# Changing an antibody Fv against a CdiA-CT RNase A domain

The target is a bacterial CdiA-CT RNase A domain-containing protein from Microcoleaceae, possibly just one domain of it.

Target sequence: MTDFTNITPGGGLTAHESAGGHTLARHVDLTETELANRLATQITLPRASSFLNREIAEQAISDAINANQTQITNWLSGNSSRLQINHTATNPIGVTLTRGAPSTVPDHNLQILFRRDSTLRLGYYILTAYPEP

Starting Fv: VH: DVQLQESGPSLVKPSQTLSLTCSVTGDSIADQDWSWIRKFPGNRLEYMGFVDEYDLGYYNPSLKSRISITRDTSKNQYYLDLNSVTTEDTATYYCANLDKGYWGQGTLVTVSA VL: DIVLTQSPATLSVTPGNSVSLSCRASQSVNNNLHWYQQKSHESPRLLIKYASKSLSGIPSRFSGSGSGTDFTLSINSVETEDFGMYFCQQFLTESLTFGGGTKLEIK

Predicted structure:
């Protein structure tokens, strides 16, 4: 068994961001005002969300990757350029502001979008990850 | 000034794939959402979908089995592919950035045997 | 899908008079509605954001009102350059939709 998805607090998401990811910049430690501003500037975006902080984001993403190892391994043996997985956490991991709603709601679910990159040791990087209700 | 320009065939036969290009000048496409909209005879507008900054496509459910919207940031272009067209796909096709209010001039595509 | 119903389909007006164009949504979209103008041989032009917000470069005679399901675009003292099609567009969800349009024409 191979755990090729070790994302630990303080380290893992930075490496993926350097490879081209946007999780830290767009989905970690954002205020409700910052989420509302994102909705105000992107009318195609029905929701804006943020993990509560970086430590929670990295732990939740690591848990999601470990829970979906078979799907990721099967994807890596194929040709598709991207993979999307989801996962449900036991405790709240973030908040979501939905367009038209007065305030955020807590999130227990997350999505991870992977991008294939054969130049990397993992064969991929995390393009984005975000919580959702 | 930002300009969007649609290009592609003006006539497509039924059952073929309609392929259009939007060339964007004056702004980078890399960090924004880029849409396709079409206007049918009779002035009805239909939102077809968009591609986001992550290269994910979001499509009108009525089209989602036939449509693909993709981009090439190195060329500053994005694309529409609509498969298995019929005469009902005859329309003027616009590329647009709805957040910024940018629209192309539109290109008429006729689907005819 | 959220259906937007615009009325009237055609509105004939003498320049100098004021008009109101209606857009009704099949369910509440709160203020997530834009208004567009499309003149002959031109691309659509954004007039009003978020039901009522003004835009730089749009004449002040254009204003929007309403929220929820009922929206109005008002044009005070119509000018000859204002004739054309007007569309409302909702963006509450990623399934964006447009209204059927109102044609504003010279009486």
């Amino acid at each position: 068994m191979t755990d090729f998805t070790n994302i630990t607090p303080g380290g893992g998401l930075t490496a993926h961001e350097s490879a081209g990811g946007h999780t830290l910049a767009r989905h970690v430690d954002l205020t409700e005002t910052e989420l509302a501003n994102r909705l105000a500037t992107q009318i195609t975006l029905p929701r804006a969300s943020s993990f509560l902080n970086r430590e929670i984001a990295e732990q939740a993403i690591s848990d999601a990757i470990n829970a979906n190892q078979t799907q990721i391994t099967n994807w890596l043996s194929g040709n598709s350029s991207r993979l999307q997985i989801n996962h449900t956490a036991t405790n709240p991991i973030g908040v979501t502001l939905t367009r038209g709603a007065p305030s955020t709601v807590p999130d227990h679910n997350l999505q991870i979008l992977f991008r294939r990159d054969s130049t990397l040791r993992l064969g991929y990087y995390i393009l984005t990850a975000y919580p959702e209700p | 000034d930002v300009q969007l320009q649609e290009s592609g065939p003006s006539l497509v036969k039924p059952s073929q794939t309609l392929s259009l290009t939007c060339s964007v000048t004056g702004d980078s496409i890399a960090d924004q959402d880029w849409s396709w909209i079409r206007k049918f005879p009779g002035n009805r507008l239909e939102y077809m979908g968009f591609v986001d900054e992550y290269d994910l496509g979001y499509y009108n459910p009525s089209l989602k089995s036939r449509i693909s919207i993709t981009r090439d940031t190195s060329k500053n272009q994005y694309y529409l592919d609509l498969n298995s067209v019929t005469t009902e796909d005859t329309a003027t096709y616009y590329c647009a950035n709805l957040d910024k209010g940018y629209w192309g001039q539109g290109t008429l595509v006729t689907v005819s045997a | 899908d959220i259906v937007l119903t615009q009325s009237p389909a055609t509105l004939s007006v003498t320049p100098g008079n004021s008009v109101s164009l209606s857009c009704r949504a099949s369910q509440s979209v709160n203020n997530n509605l834009h208004w567009y103008q499309q003149k002959s041989h031109e691309s659509p032009r954004l007039l009003i954001k978020y039901a009522s917000k003004s835009l730089s470069g749009i004449p002040s005679r254009f204003s929007g009102s309403g929220s929820g399901t009922d929206f109005t675009l008002s044009i005070n003292s119509v000018e000859t350059e204002d004739f054309g099609m007007y569309f409302c567009q909702q963006f509450l969800t990623e399934s964006l939709t447009f209204g059927g349009g109102t044609k504003l024409e010279i009486k």

The site includes the target's helical residues R26, R38, A40 and T41, the loop from Q42 to P46, loop residues H22, R99 and G100, and strand residues R82, Q84, L113, R115, L127 and T128. Binder residues are marked VH or VL and numbered sequentially along each chain; unmarked residues are the target's. Every structure and binding outcome here is computed, not measured.

## Trial 1: VH D33N

VH D33, in CDR-H1, hydrogen bonds to Q42 and T44 and packs against T44. With D33N in place, the binder is predicted to outbind the running best, here the starting Fv, and the change is kept.

Asparagine retains both hydrogen bonds, though not the packing. A neutral amide may suit these uncharged partners because it costs less to shield from water.

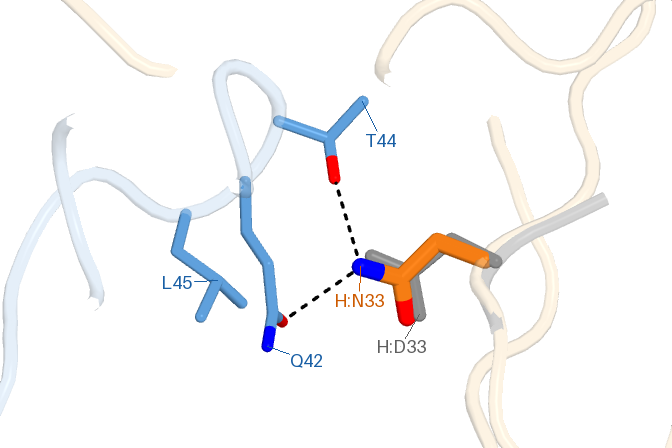
VH D33N beside Q42, T44 and L45, with the old side chain gray, the new one orange and target residues blue. The close-ups each come from a single predicted structure, whose polar contacts are dashed; the text follows the consensus of the predictions, so the two can differ.

## Trial 2: VH E53P

VH E53, in CDR-H2, lies against R26 and forms salt bridges with R26 and R38. With E53P in place, predicted binding is much weaker than for the running best, so glutamate stays.

Proline still touches R26, but both salt bridges disappear, as do hydrogen bonds from VH N33 to Q42 and VH Y54 to R82. Losing the charge probably hurts, and proline may also distort the loop.

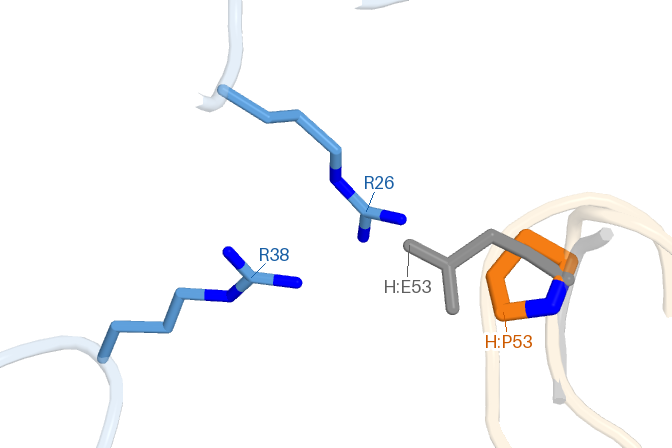
VH E53P with R26 and R38.

## Trial 3: VH Y54D

VH Y54, in CDR-H2, packs against H22, L127 and T128, while its backbone hydrogen bonds to R82 and R115. The Y54D variant shows improved predicted binding and becomes the running best.

Aspartate gives up those backbone bonds but keeps the contacts with L127 and T128 and hydrogen bonds to H22. That bond, plus a negative charge on an arginine-rich surface, plausibly outweighs the lost ring.

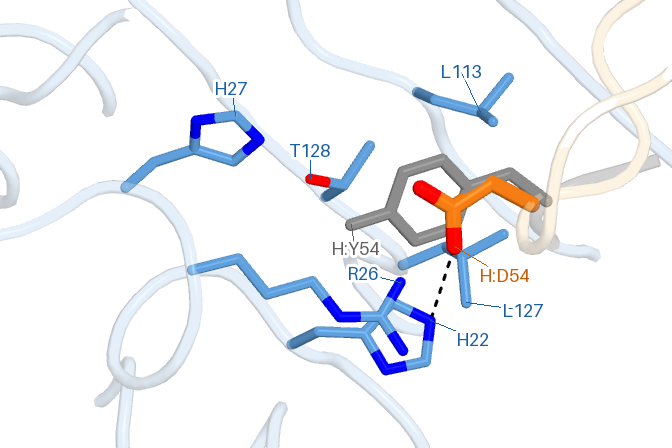
VH Y54D among H22, R26, H27, L113, L127 and T128.

## Trial 4: VL F91V

VL F91, in CDR-L3, rests on I43 and R99, and its backbone hydrogen bonds to R99. Predicted binding after F91V is reduced, and the change is dropped.

Only the backbone bond survives, and VL N32 also loses contact with R99. Valine seems too short to span the two target side chains.

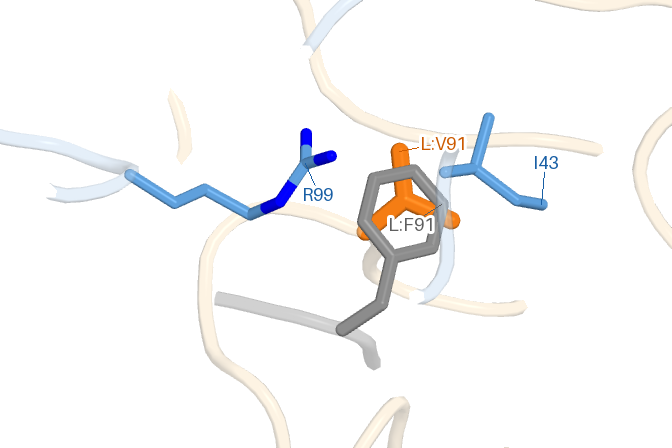
VL F91V with I43 and R99.

## Trial 5: VL S95P

VL S95, in CDR-L3, has no steady contact with the target. S95P makes for an essentially unchanged binder in the prediction, and the running best stands.

Proline makes no steady contact either, and the loop apparently tolerates its rigidity.

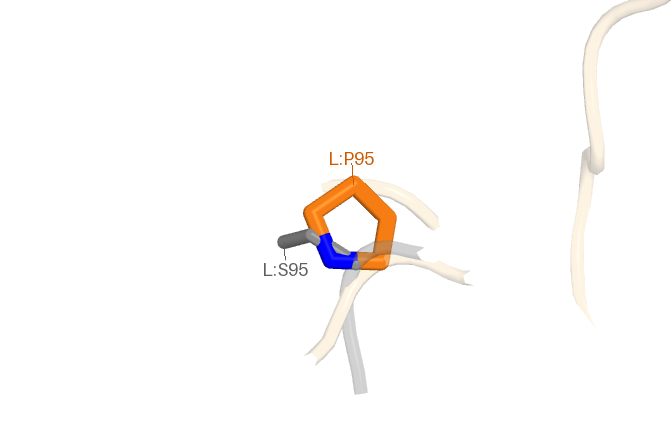
VL S95P, with no target residue near enough to draw.

## Trial 6: VH Y58H/VL Y50F

VH Y58, in CDR-H2, makes no lasting target contact, while VL Y50, in CDR-L2, hydrogen bonds to the backbone of A40. Set against the running best, the variant's predicted binding is superior, and both changes carry forward.

VH H58 likewise lacks steady contact, and VL F50 packs against A40 in place of the hydrogen bond. A nonpolar ring may suit alanine, but neither change can be credited alone.

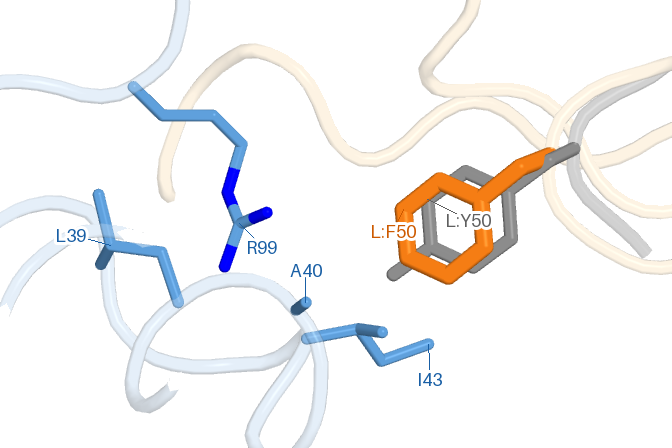
VL Y50F near L39, A40, I43 and R99.

## Trial 7: VH F50T/D54T

In CDR-H2, VH F50 packs against T44 and L45, while VH D54 hydrogen bonds to H22 and touches L127 and T128. With F50T/D54T in place, the binder is expected to underperform the running best, so neither is kept.

VH T50 only grazes T44. VH T54 touches L127 and gains a backbone hydrogen bond to R115, but loses H22 and T128. Thinner packing, the missing carboxylate or both could be responsible.

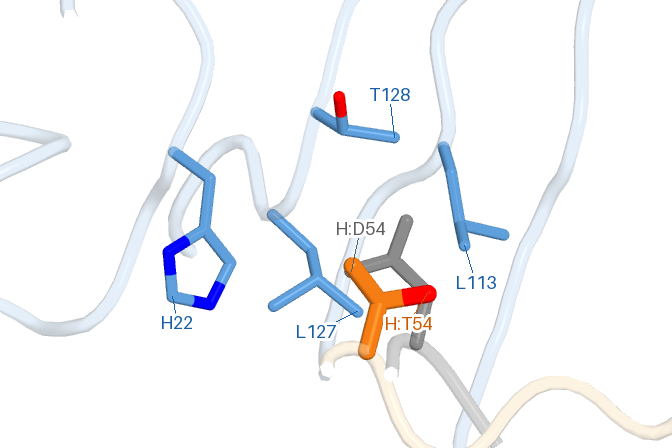
VH D54T with H22, L113, L127 and T128.

## Trial 8: VH D99E

VH D99, in CDR-H3, lies against T41 and Q42 and hydrogen bonds to the I43 backbone. With D99E in place, modelled binding is weaker than for the running best, and aspartate stays.

Glutamate keeps the I43 bond, packs against Q42 and I43, and adds hydrogen bonds to T44. VH N33 also bonds to T44, and VL F50 reaches I43. These gains do not explain the decline; the longer, more flexible side chain may cost more to hold in place.

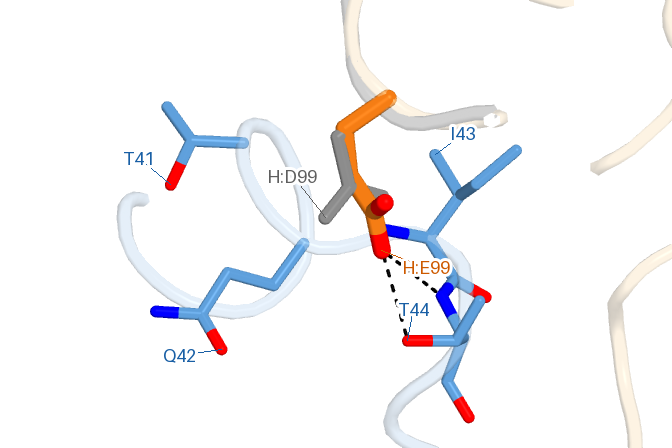
VH D99E beside T41, Q42, I43 and T44.

## Trial 9: VH F50L/VL L92G/VL E94D

VH F50 covers T44 and L45; in CDR-L3, VL L92 packs against R99 and VL E94 against P46. The variant shows greatly reduced predicted binding and is discarded.

VH L50 keeps only T44, VL D94 still meets P46, and VL G92 merely brushes R99 and G100. VL N32 and VL F91 stop packing against R99, and VL N30 loses its hydrogen bond to the G100 backbone. The loosened grip around R99 is a likely cause, though no change is isolated.

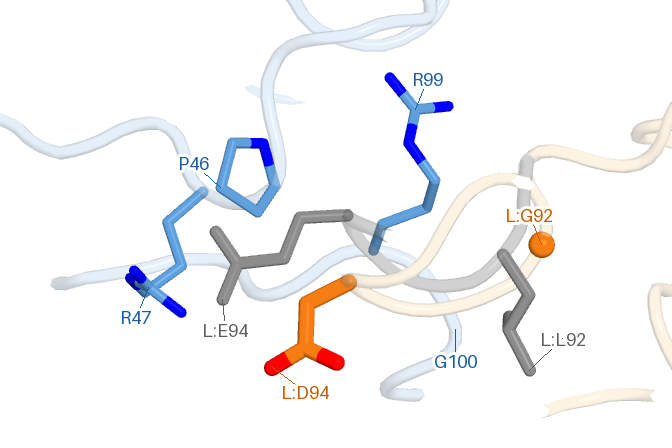
VL E94D and VL L92G with P46, R47, R99 and G100.

## Trial 10: VH D54V/VH D99E/VL L96D

VH D54 hydrogen bonds to H22, VH D99 hydrogen bonds to the I43 backbone, and VL L96, in CDR-L3, grazes T44. Predicted binding after these changes is sharply reduced, and none is retained.

No reliable bound arrangement emerges, so new contacts cannot be read. VH D99E is already unfavorable alone, and removing the VH D54 carboxylate or placing a charge at VL 96 may add to the cost.

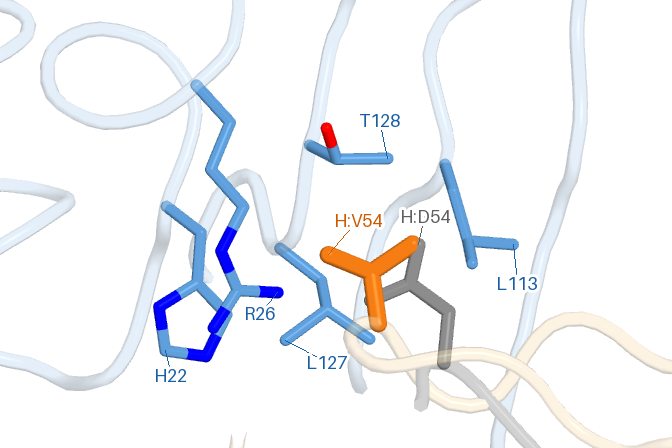
VH D54V near H22, R26, L113, L127 and T128.

## Trial 11: VH D55S/D99F

VH D55, in CDR-H2, forms a salt bridge with R115, and VH D99 sits against T41 to I43. D55S/D99F makes for a far worse predicted binder, and the running best stands.

The model again cannot place the Fv with confidence. Serine cannot form a salt bridge, and phenylalanine's ring cannot replace aspartate's hydrogen bond, so either could contribute.

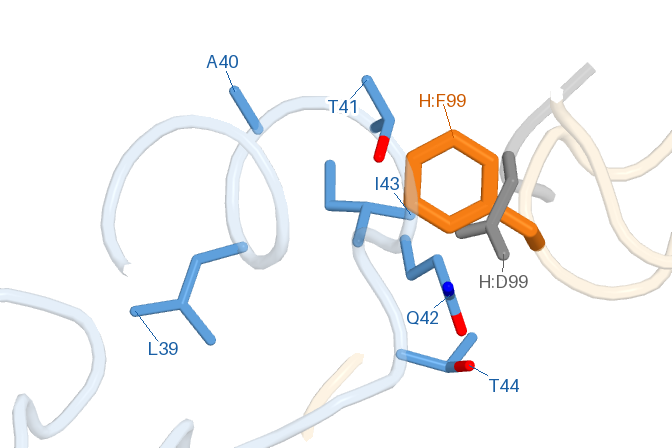
VH D99F alongside target residues L39 to T44.

## Trial 12: VL L96M

VL L96 makes only glancing contact with T44. Set against the running best, the L96M variant is about equal in predicted binding and is not adopted.

Methionine packs against T44, as VH N33 now does, and VH D99 gains hydrogen bonds to that residue. The extra contacts bring no evident benefit.

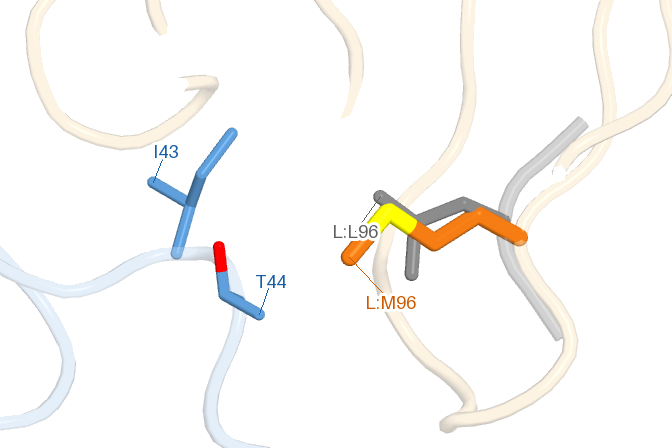
VL L96M with I43 and T44.

## Trial 13: VL K53Q/E94H/S95P

VL E94 packs against P46, while VL K53, in CDR-L2, and VL S95 have no steady target contact. With these changes in place, the binder is predicted to outbind the running best, and all three carry forward.

VL H94 keeps P46 and hydrogen bonds to the T44 backbone; VL Q53 and VL P95 make no steady contact. VH N33 and VH D99 gain contacts with T44, while VH L98 loses its packing on I43 and VL N30 its bond to G100.

Similar T44 gains do not help in trial 12, and VL S95P alone is neutral in trial 5. Histidine's new bond, or removing a lysine's charge against an arginine-rich site, may therefore matter, but neither is isolated.

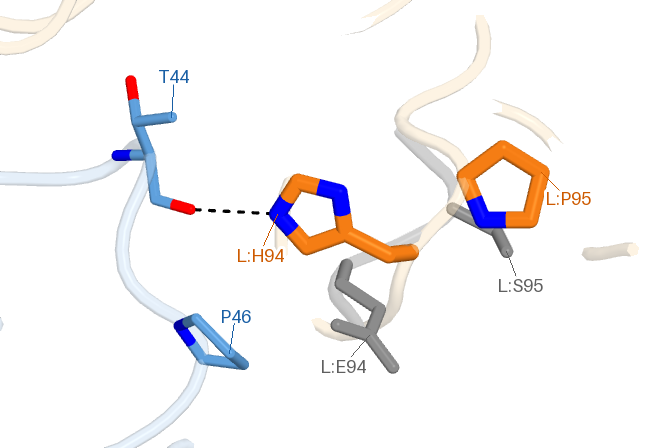
VL E94H and VL S95P with T44 and P46.

## Trial 14: VH D54L/L56D

VH D54 engages H22, L127 and T128, while its CDR-H2 neighbor VH L56 packs against L113. With D54L/L56D in place, predicted binding is much weaker than for the running best, and the pair is dropped.

VH L54 touches L113 and T128 and bonds to R82 through its backbone, but loses H22. VH D56 only skims Q84. Elsewhere, some contacts form, while VH E53 stops packing against R26 and VL H94 against P46. The swap probably puts both the acid and the nonpolar group in less suitable places.

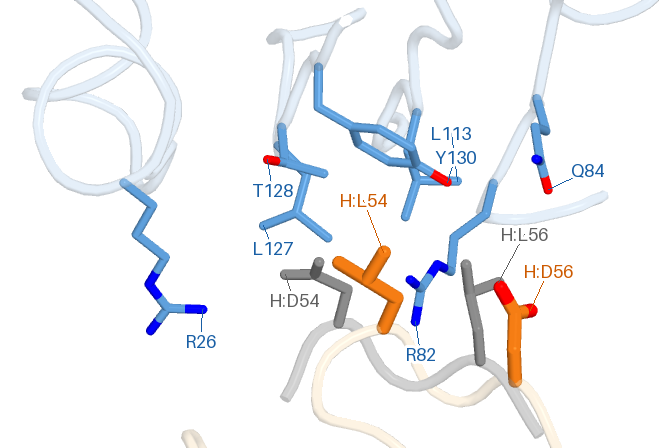
VH D54L/L56D among R26, R82, Q84, L113, L127, T128 and Y130.

## Trial 15: VH D54F

VH D54 hydrogen bonds to H22 and packs against L127 and T128. The D54F variant shows reduced predicted binding, so aspartate remains.

Phenylalanine touches all three residues but cannot make the hydrogen bond. As in trial 3, a small acid seems to suit this spot better than an aromatic ring.

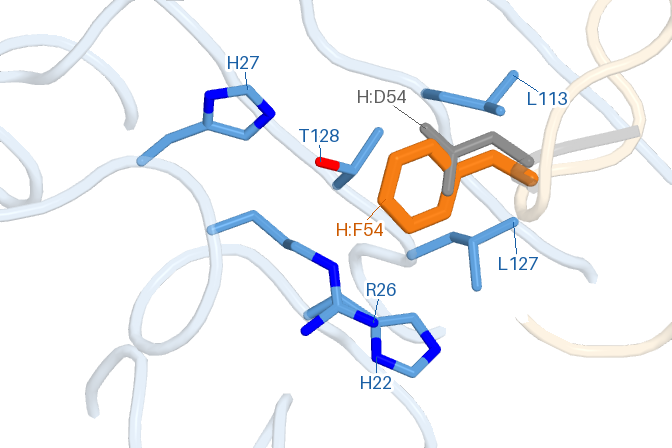
VH D54F among H22, R26, H27, L113, L127 and T128.

## Trial 16: VH L98H

VH L98, in CDR-H3, lightly touches I43 and T44. Predicted binding after L98H is reduced, and leucine stays.

Histidine's contacts are just as faint, and VH D54 loses its packing against L127. The local contacts offer no clear explanation.

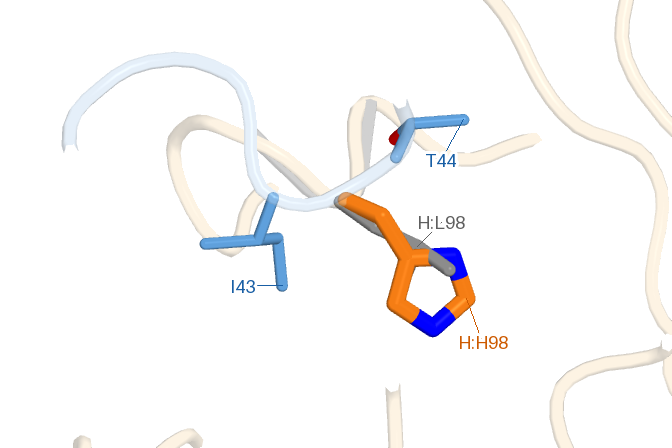
VH L98H with I43 and T44.

## What the predictions favor

The overall best is the design from trial 13, carrying VH D33N/Y54D/Y58H and VL Y50F/K53Q/E94H/S95P. It is predicted to bind far better than the starting Fv, through a confidently modelled interface.

Final Fv: VH: DVQLQESGPSLVKPSQTLSLTCSVTGDSIADQNWSWIRKFPGNRLEYMGFVDEDDLGHYNPSLKSRISITRDTSKNQYYLDLNSVTTEDTATYYCANLDKGYWGQGTLVTVSA VL: DIVLTQSPATLSVTPGNSVSLSCRASQSVNNNLHWYQQKSHESPRLLIKFASQSLSGIPSRFSGSGSGTDFTLSINSVETEDFGMYFCQQFLTHPLTFGGGTKLEIK

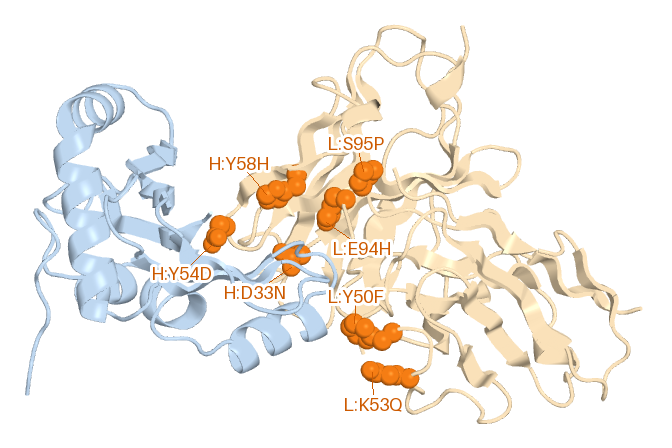
The final complex, with the target pale blue, the binder pale orange and changed side chains as orange spheres.

The predictions favor acids facing the target's arginines and H22: VH D31 and VH E53 at R26, VH E53 also at R38, VH D55 at R115, and VH D54 at H22. Along Q42 to T44, they favor compact polar side chains, neutral asparagine at VH 33 and aspartate at VH 99. Histidine at VL 94, bonding to the T44 backbone, belongs to a favored combination.

Nonpolar packing completes the modelled interface: VL F91 on I43 and R99, VL L92 on R99, VL F50 on A40 and I43, VH F50 on T44, and VH L56 on L113.

The predictions disfavor proline at VH 53, aromatic rings at VH 54, glutamate at VH 99, histidine at VH 98 and valine at VL 91. Combinations that strip the CDR-H2 acids or shrink VH F50 and VL L92 also fare poorly, and extra contacts alone do not ensure stronger predicted binding.